Designing a minibinder against a Neobacillus EF-hand domain-containing protein

Target sequence: MIENNVLGFHKVCVYSLKMKPKEFVFIFAKNEQEANQFYKKTFQQMPMNCHEYYLDFKFTRGDGVISFREMRKEFESFPAIAGYFRR

Starting binder sequence: NVDLSSLRIAFIIFEYEDKNGNKKVIIYKEIYDKNDPKSIIKVRDIAFKLYDEVEKKLKKEGAELPEMMVVFSGKSVAGAFQ

A model of the two together, with the target as the first chain:
């Protein structure tokens, strides 16, 4: 669904959802409720918690340094899985 | 019935510090289908298996445990096969 992108004033954020003590999934969504619903639909279970994450967090990807904010521009529809993190 | 326009790259990224304190990165690439949740879960499973292998190697070298990220790019791979 991309309707919030059509109006240009809704912001898609990134959410960190705890799967296990050291395992997190990142989801692009407009709010916490959408992130939790998408997680449940995808993984068939509830996450341990859900928090909005720093959108300007930068990391090295195979094509250089990128943030979730820049990465978000690559997607045509939301919500979407952005990634996984394991400590 | 694979639609190439829905194929994307997932990056599996390991970051660690070597014995000299230099940050190092190991990157693997997998293809996923943005319309197929099973392909996303498969990439996660591959990444966790790779983590175990990388962790063992780094422990033998006396390095700290790596941090792993899996990043799902939203860019289509259709043009990349040219």
């Amino acid at each position: 669904m991309i309707e919030n992108n059509v109006l240009g004033f809704h912001k898609v954020c990134v959410y960190s959802l705890k799967m296990k003590p050291k395992e997190f999934v990142f989801i692009f969504a407009k709010n916490e409720q959408e992130a939790n619903q998408f997680y449940k639909k995808t993984f068939q279970q509830m996450p341990m918690n859900c928090h909005e994450y720093y959108l300007d967090f930068k990391f090295t990807r195979g094509d250089g340094v990128i943030s979730f904010r820049e990465m978000r521009k690559e997607f045509e529809s939301f919500p979407a899985i952005a990634g996984y993190f394991r400590r | 019935n694979v639609d190439l326009s829905s194929l994307r790259i997932a990056f599996i990224i390991f970051e660690y510090e070597d014995k000299n304190g230099n940050k190092k990165v190991i990157i693997y690439k997998e293809i996923y289908d943005k319309n197929d949740p099973k392909s996303i879960i498969k990439v996660r499973d591959i990444a966790f298996k790779l983590y175990d292998e990388v962790e063992k190697k780094l422990k033998k070298e006396g390095a700290e445990l790596p941090e792993m990220m899996v990043v799902f790019s939203g860019k289509s791979v259709a043009g990349a096969f040219q």

All structures here are predicted, and every change in binding is a computational model's assessment of those interfaces rather than a measurement.

1. K to Q at binder position 75 is predicted to be neutral. This loop lysine rests against target E74, with its positive charge close to that of target R61. Glutamine keeps the E74 contact and removes the like-charge pairing, which suggests that the repulsion costs little. The starting design remains the best design so far.

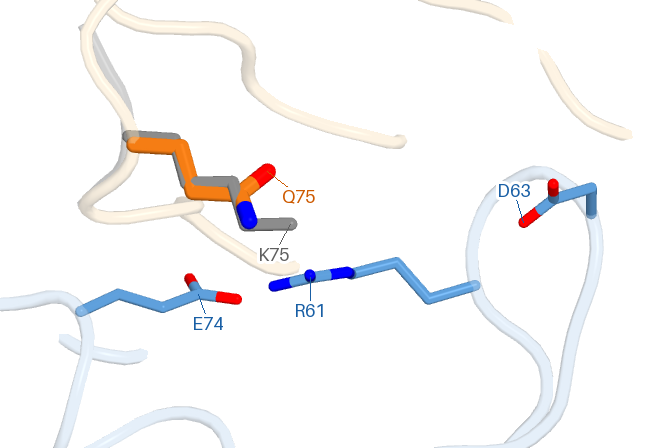
K to Q at binder position 75 near target R61, D63 and E74, with the old side chain gray, the new one orange and target residues blue. These views use one predicted model apiece and draw its polar contacts as dashes; a bond that most other predictions lack is treated as absent in the text.

2. With F to E at position 72, predicted affinity decreases. The phenylalanine, in the loop after the binder's third strand, lies against target I81, A82 and G83 and forms a backbone hydrogen bond with A82. Glutamate keeps that bond but loses G83. Burying a carboxylate against a nonpolar patch is probably costly, and a new salt bridge from binder D52 to target R86 does not make up for it. The mutation is dropped.

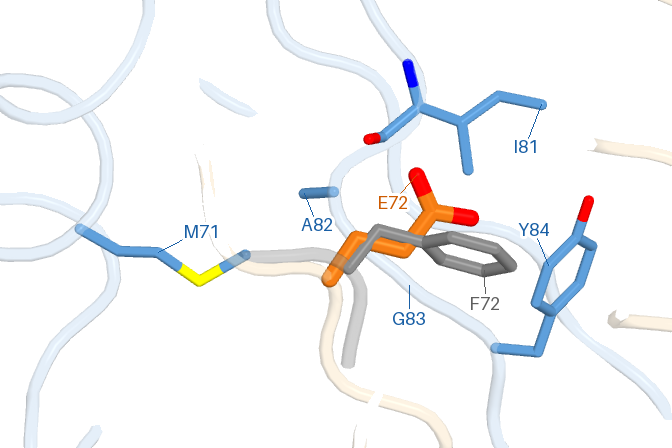
F to E at binder position 72, with target I81, A82, G83 and Y84.

3. A mutant combining E to A at position 15 and M to V at position 69 is less likely to bind, by the model. In the first strand, E15 only grazes target T60, and alanine makes no lasting contact. In the third strand, M69 reaches target F59 and F85, while the shorter valine reaches only F85. Binder Y51 also loses touch with target R86. Poorer filling of the aromatic patch is a plausible cause, though the two mutations cannot be separated. Neither is kept.

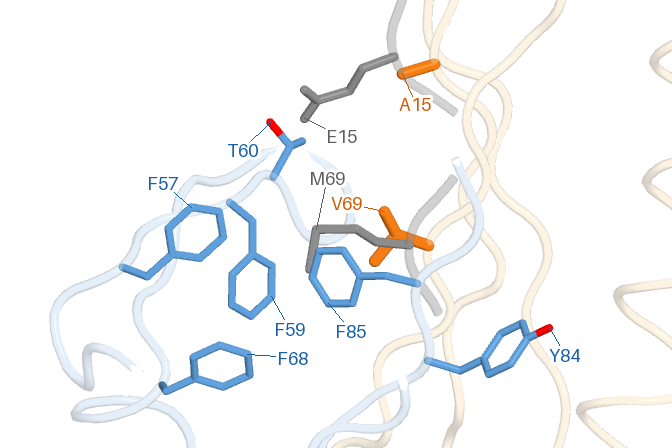
M to V at binder position 69 and E to A at position 15, with target F59, T60 and F85.

4. Pairing M to N at position 68 with V to F at position 70 has a negative predicted effect. Originally, these third-strand residues form backbone hydrogen bonds with target R86 and Y84, respectively, pairing the binder's strand with the target's. In the mutant, N68 and F70 both touch target F85, and the hydrogen bonds pass to binder M69 and V71. The strand has apparently slipped by one residue, which would explain why M69 loses target F59 and V71 loses target F59 and R61. Both mutations are discarded.

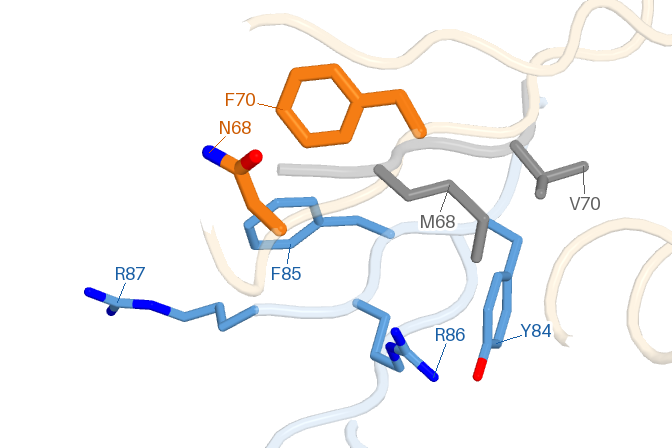
M to N at binder position 68 and V to F at position 70, with target Y84 through R87 and the old binder overlaid on the new pose.

5. F to I at position 48, together with G to S at position 74, is expected to reduce affinity. From the binder's first helix, F48 contacts target E23 and R86, whereas isoleucine only brushes target Y84 and R86. In the loop, G74 hydrogen-bonds through its backbone to target E74. Serine bonds to that residue's backbone and touches target F75, but binder S73 and K75 lose their E74 contacts. Binder R44 gains a salt bridge with target E23 while nearing the like charge of target K20. Either mutation could be responsible, and the starting design stands.

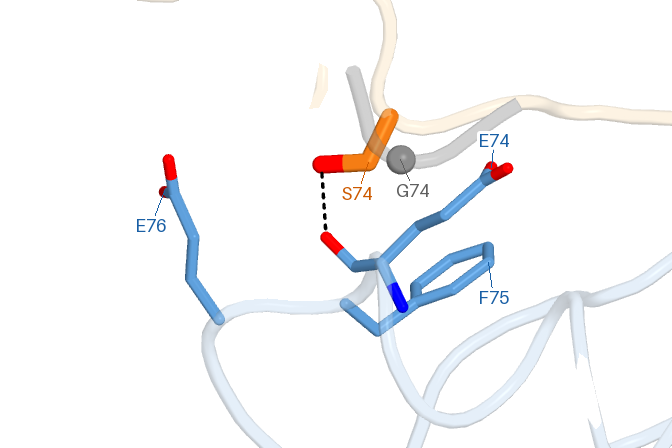
G to S at binder position 74, with target E74, F75 and E76.

6. For S to G at position 73, predicted affinity increases greatly. The serine hydrogen-bonds to target E74, while glycine makes only glancing contact with target E74 and F75, so the local contacts do not explain the gain. Glycine allows backbone angles that other residues disfavor, and it may let the whole binder settle better. Consistent with this, binder E15 gains a hydrogen bond to target T60, and binder I41 and R44 gain contacts with target T42 and F43, respectively. Binder K75 also leaves target R61 and E74. This mutant becomes the best design so far.

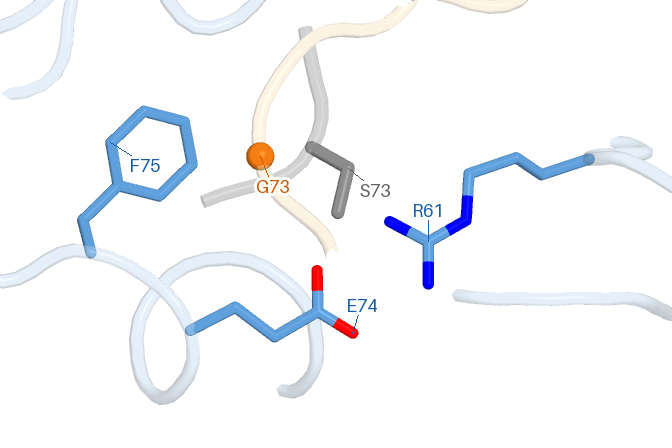
S to G at binder position 73, with target R61, E74 and F75.

7. M to Y at position 68 and M to F at position 69 are together predicted to be strongly deleterious. Y68 lies against target Y84 and R86 but lacks the backbone hydrogen bond that M68 makes with R86. M69 touches target F26, F59, F68 and F85, of which the new phenylalanine retains only F59 and F85. The binder's helix also loses contacts with target M19, T42 and F43. Two neighboring rings may disturb the strand pairing and shift the binder. Both methionines stay.

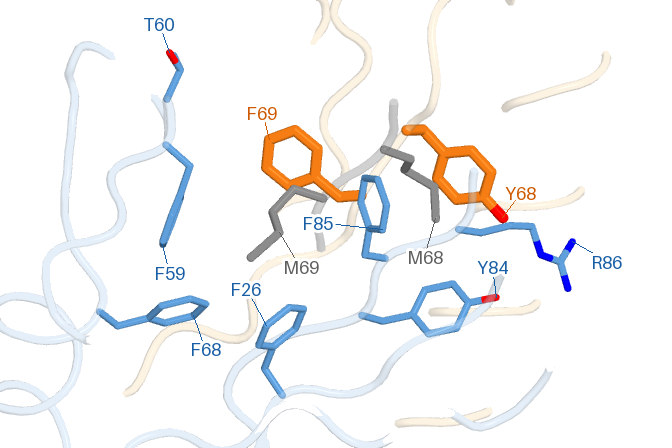
M to F at binder position 69 and M to Y at position 68, with target F26, F59, F68, Y84, F85 and R86.

8. The mutant with E to Y at position 15 and R to K at position 44 is more likely to bind, by the model. Glutamate hydrogen-bonds to target T60, while tyrosine both bonds to its backbone and rests against it. On the helix, lysine keeps arginine's contacts with target M19 and Y84 but gives up target F43. Binder I40 gains target Y84, and binder M69 loses target F68. The added packing at T60 may help, but neither mutation is tested alone. Both join G73 in the best design so far.

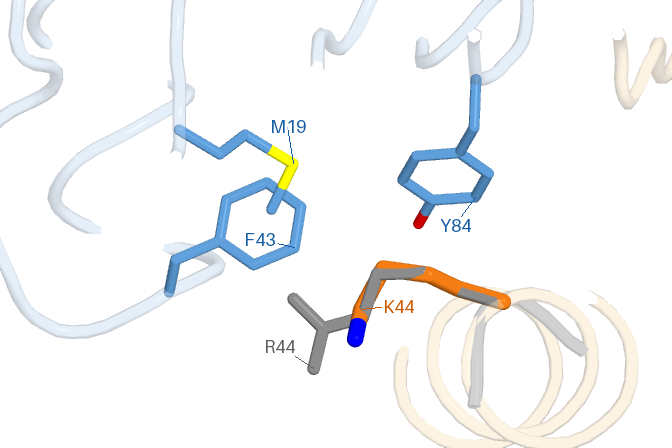
R to K at binder position 44, with target M19, F43 and Y84.

9. E to D at position 67 leaves predicted affinity about the same. Both acids touch target F85 and R87 from the third strand, so the extra methylene of glutamate seems unnecessary. Binder F48 loses its contact with target Y84 at no evident cost. E67 is retained.

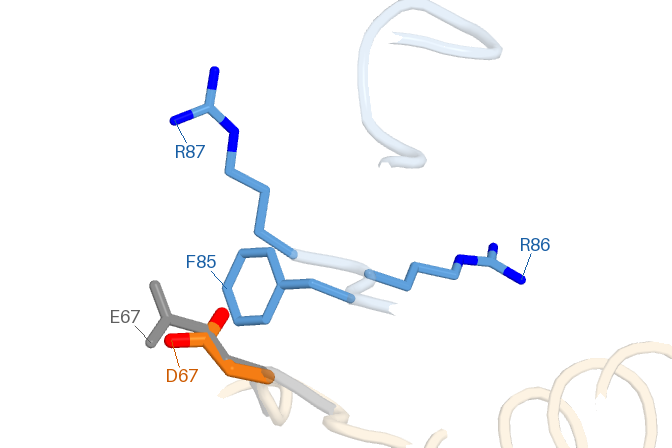
E to D at binder position 67, with target F85, R86 and R87.

10. Predicted affinity decreases with R to H at position 8 plus E to F at position 67. R8, in the first strand, forms a salt bridge with target E76. Histidine is shorter and mostly uncharged, and it holds no steady contact. F67 touches target F85 and R87 just as glutamate does. The lost salt bridge is the most visible explanation, although removing an acid beside target R87 could also matter. Neither mutation is carried forward.

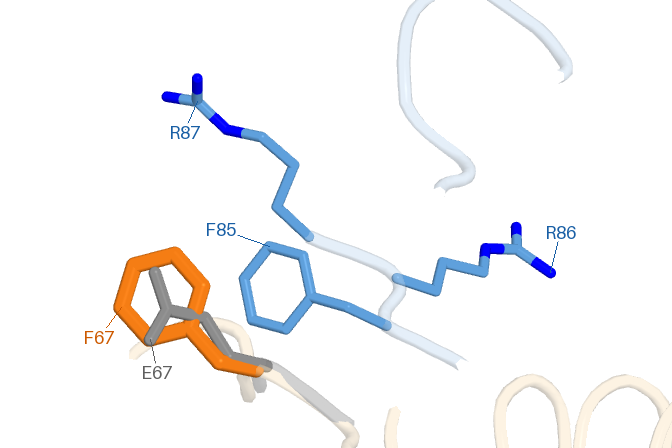
E to F at binder position 67, with target F85, R86 and R87.

11. The predicted effect of F to D at position 48 is neutral. The ring's contacts with target E23, Y84 and R86 give way to a salt bridge with R86 and an unfavorable approach to the negative E23. Binder I40 also loses target Y84. The gain and losses may roughly cancel, so an aromatic residue does not appear essential here. F48 stays.

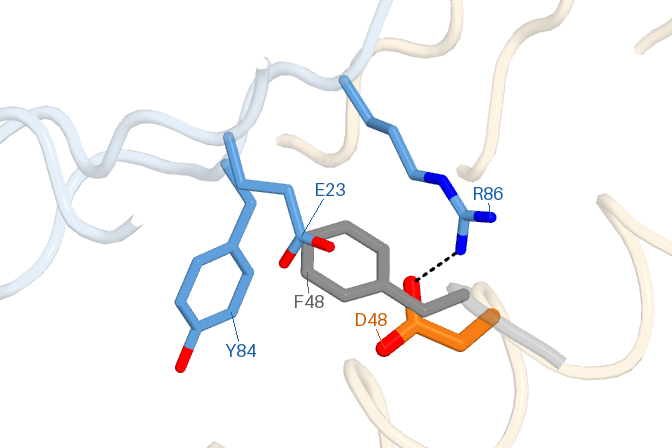
F to D at binder position 48, with target E23, Y84 and R86.

12. M to F at position 69, on its own, is predicted to be neutral. Phenylalanine keeps methionine's contacts with target F26, F59 and F85 and adds target F57, so this aromatic patch seems to accept either large hydrophobic residue. The loss in mutant 7 therefore probably comes from Y68 or from the combination, though positions 15 and 44 have changed since then. The best design so far keeps M69.

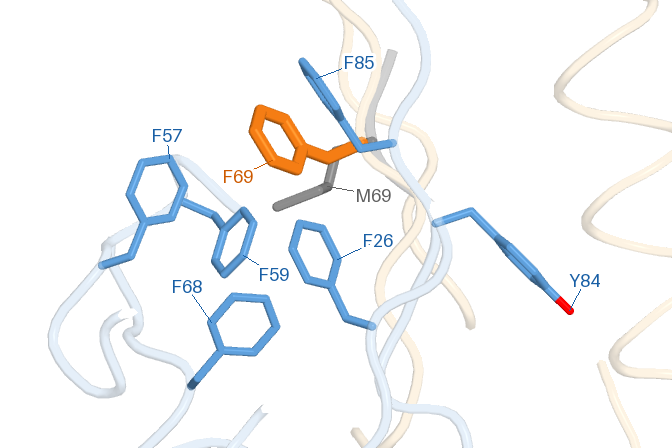
M to F at binder position 69, with target F26, F57, F59 and F85.

13. With I to M at position 13, the binder is about as likely to bind, by the model. This first-strand isoleucine lies against target R61, and the longer methionine also reaches target F59. Meanwhile, binder M69 trades target F85 for target F68. The hydrophobic packing seems to be redistributed without net gain, and I13 is kept.

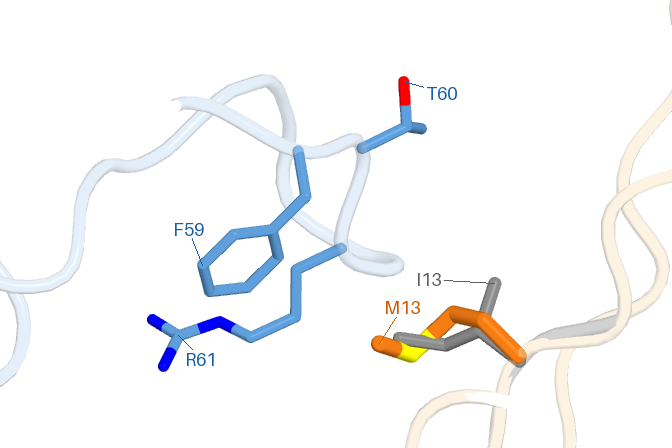
I to M at binder position 13, with target F59, T60 and R61.

14. Y to D at position 51 is expected to reduce affinity sharply. The tyrosine extends from the helix to target R86, where an aromatic ring suits arginine's flat, charged tip. Aspartate could in principle pair with that charge, but the model finds no reliable placement for the mutant, so its contacts cannot explain the result. The ring may support the interface, the binder's own fold, or both. Y51 stays.

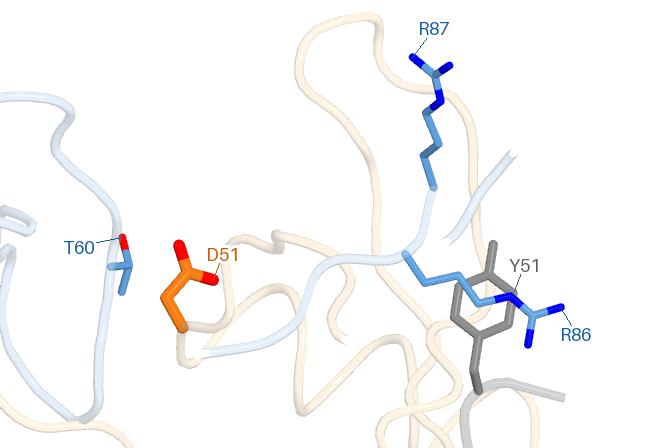
Y to D at binder position 51, with target T60, R86 and R87 and the mutant overlaid on the earlier design's pose.

15. K to D at position 44 has a strongly negative predicted effect. Lysine lies against target M19 and Y84, while aspartate reaches only Y84. Along the same helix, binder I40 loses target I81 and Y84, and binder F48 loses target Y84. Lysine and arginine both offer a long aliphatic stem that can pack on this surface. A short acid probably cannot, and it may also be repelled by target E23 nearby. K44 is retained.

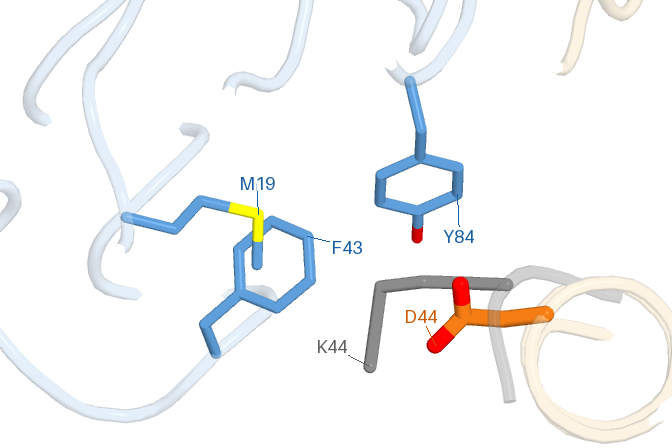
K to D at binder position 44, with target M19, F43 and Y84.

16. Y to F at position 15, combined with G to P at position 74, is predicted to be deleterious. F15 still rests on target T60 but has no hydroxyl to bond with its backbone. P74 touches target E74, but proline lacks an amide hydrogen and stiffens the loop, and the backbone hydrogen bond made by G74 disappears. Binder I40 also loses target Y84. Each mutation removes a hydrogen bond, so either or both may account for the decline. Neither is kept.

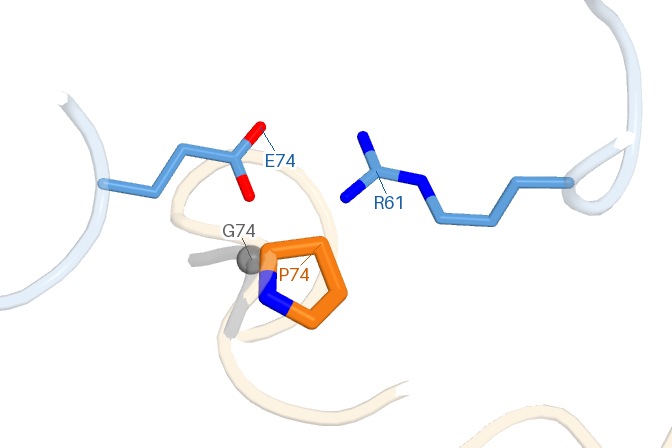
G to P at binder position 74, with target R61 and E74.

The best design overall is mutant 8, which carries S to G at position 73, E to Y at position 15 and R to K at position 44. Its interface is predicted with confidence, and by the model it is far more likely to bind than the starting design.

Final binder sequence: NVDLSSLRIAFIIFYYEDKNGNKKVIIYKEIYDKNDPKSIIKVKDIAFKLYDEVEKKLKKEGAELPEMMVVFGGKSVAGAFQ

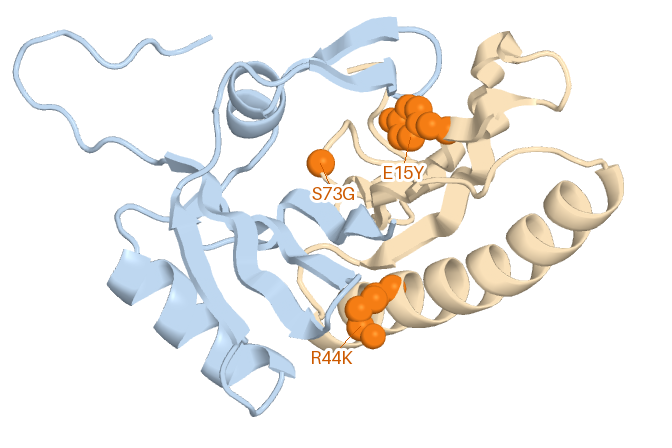
The whole final complex, with the target pale blue, the binder pale orange and the side chains that differ from the start as orange spheres.

For this target, the predictions favor a binder strand that pairs in register with the target's own, with backbone hydrogen bonds from binder M68, V70 and F72 to target R86, Y84 and A82, respectively. Binder position 69 suits methionine or phenylalanine against target F26, F59 and F85, with binder V71 covering target F59, R61 and M71. Position 72 prefers an aromatic ring to an acid beside target I81. In the following loop, glycine at position 73 brings the clearest predicted gain, and the backbone of binder G74 bonds to target E74.

On the helix, the model favors a long, positive side chain at position 44 against target M19 and Y84, and tyrosine at position 51 against target R86. On the first strand, binder Y15 at target T60 and binder R8 at target E76 are worth keeping, although the evidence for both comes from double mutants. Binder positions 13, 48, 67 and 75 each tolerate a substitution without predicted gain. The predictions argue against the acids tried at positions 44, 51 and 72 and, less directly, against a short residue at 69, replacing the glycine at 74, or changes at 68 and 70 that disturb the strand pairing.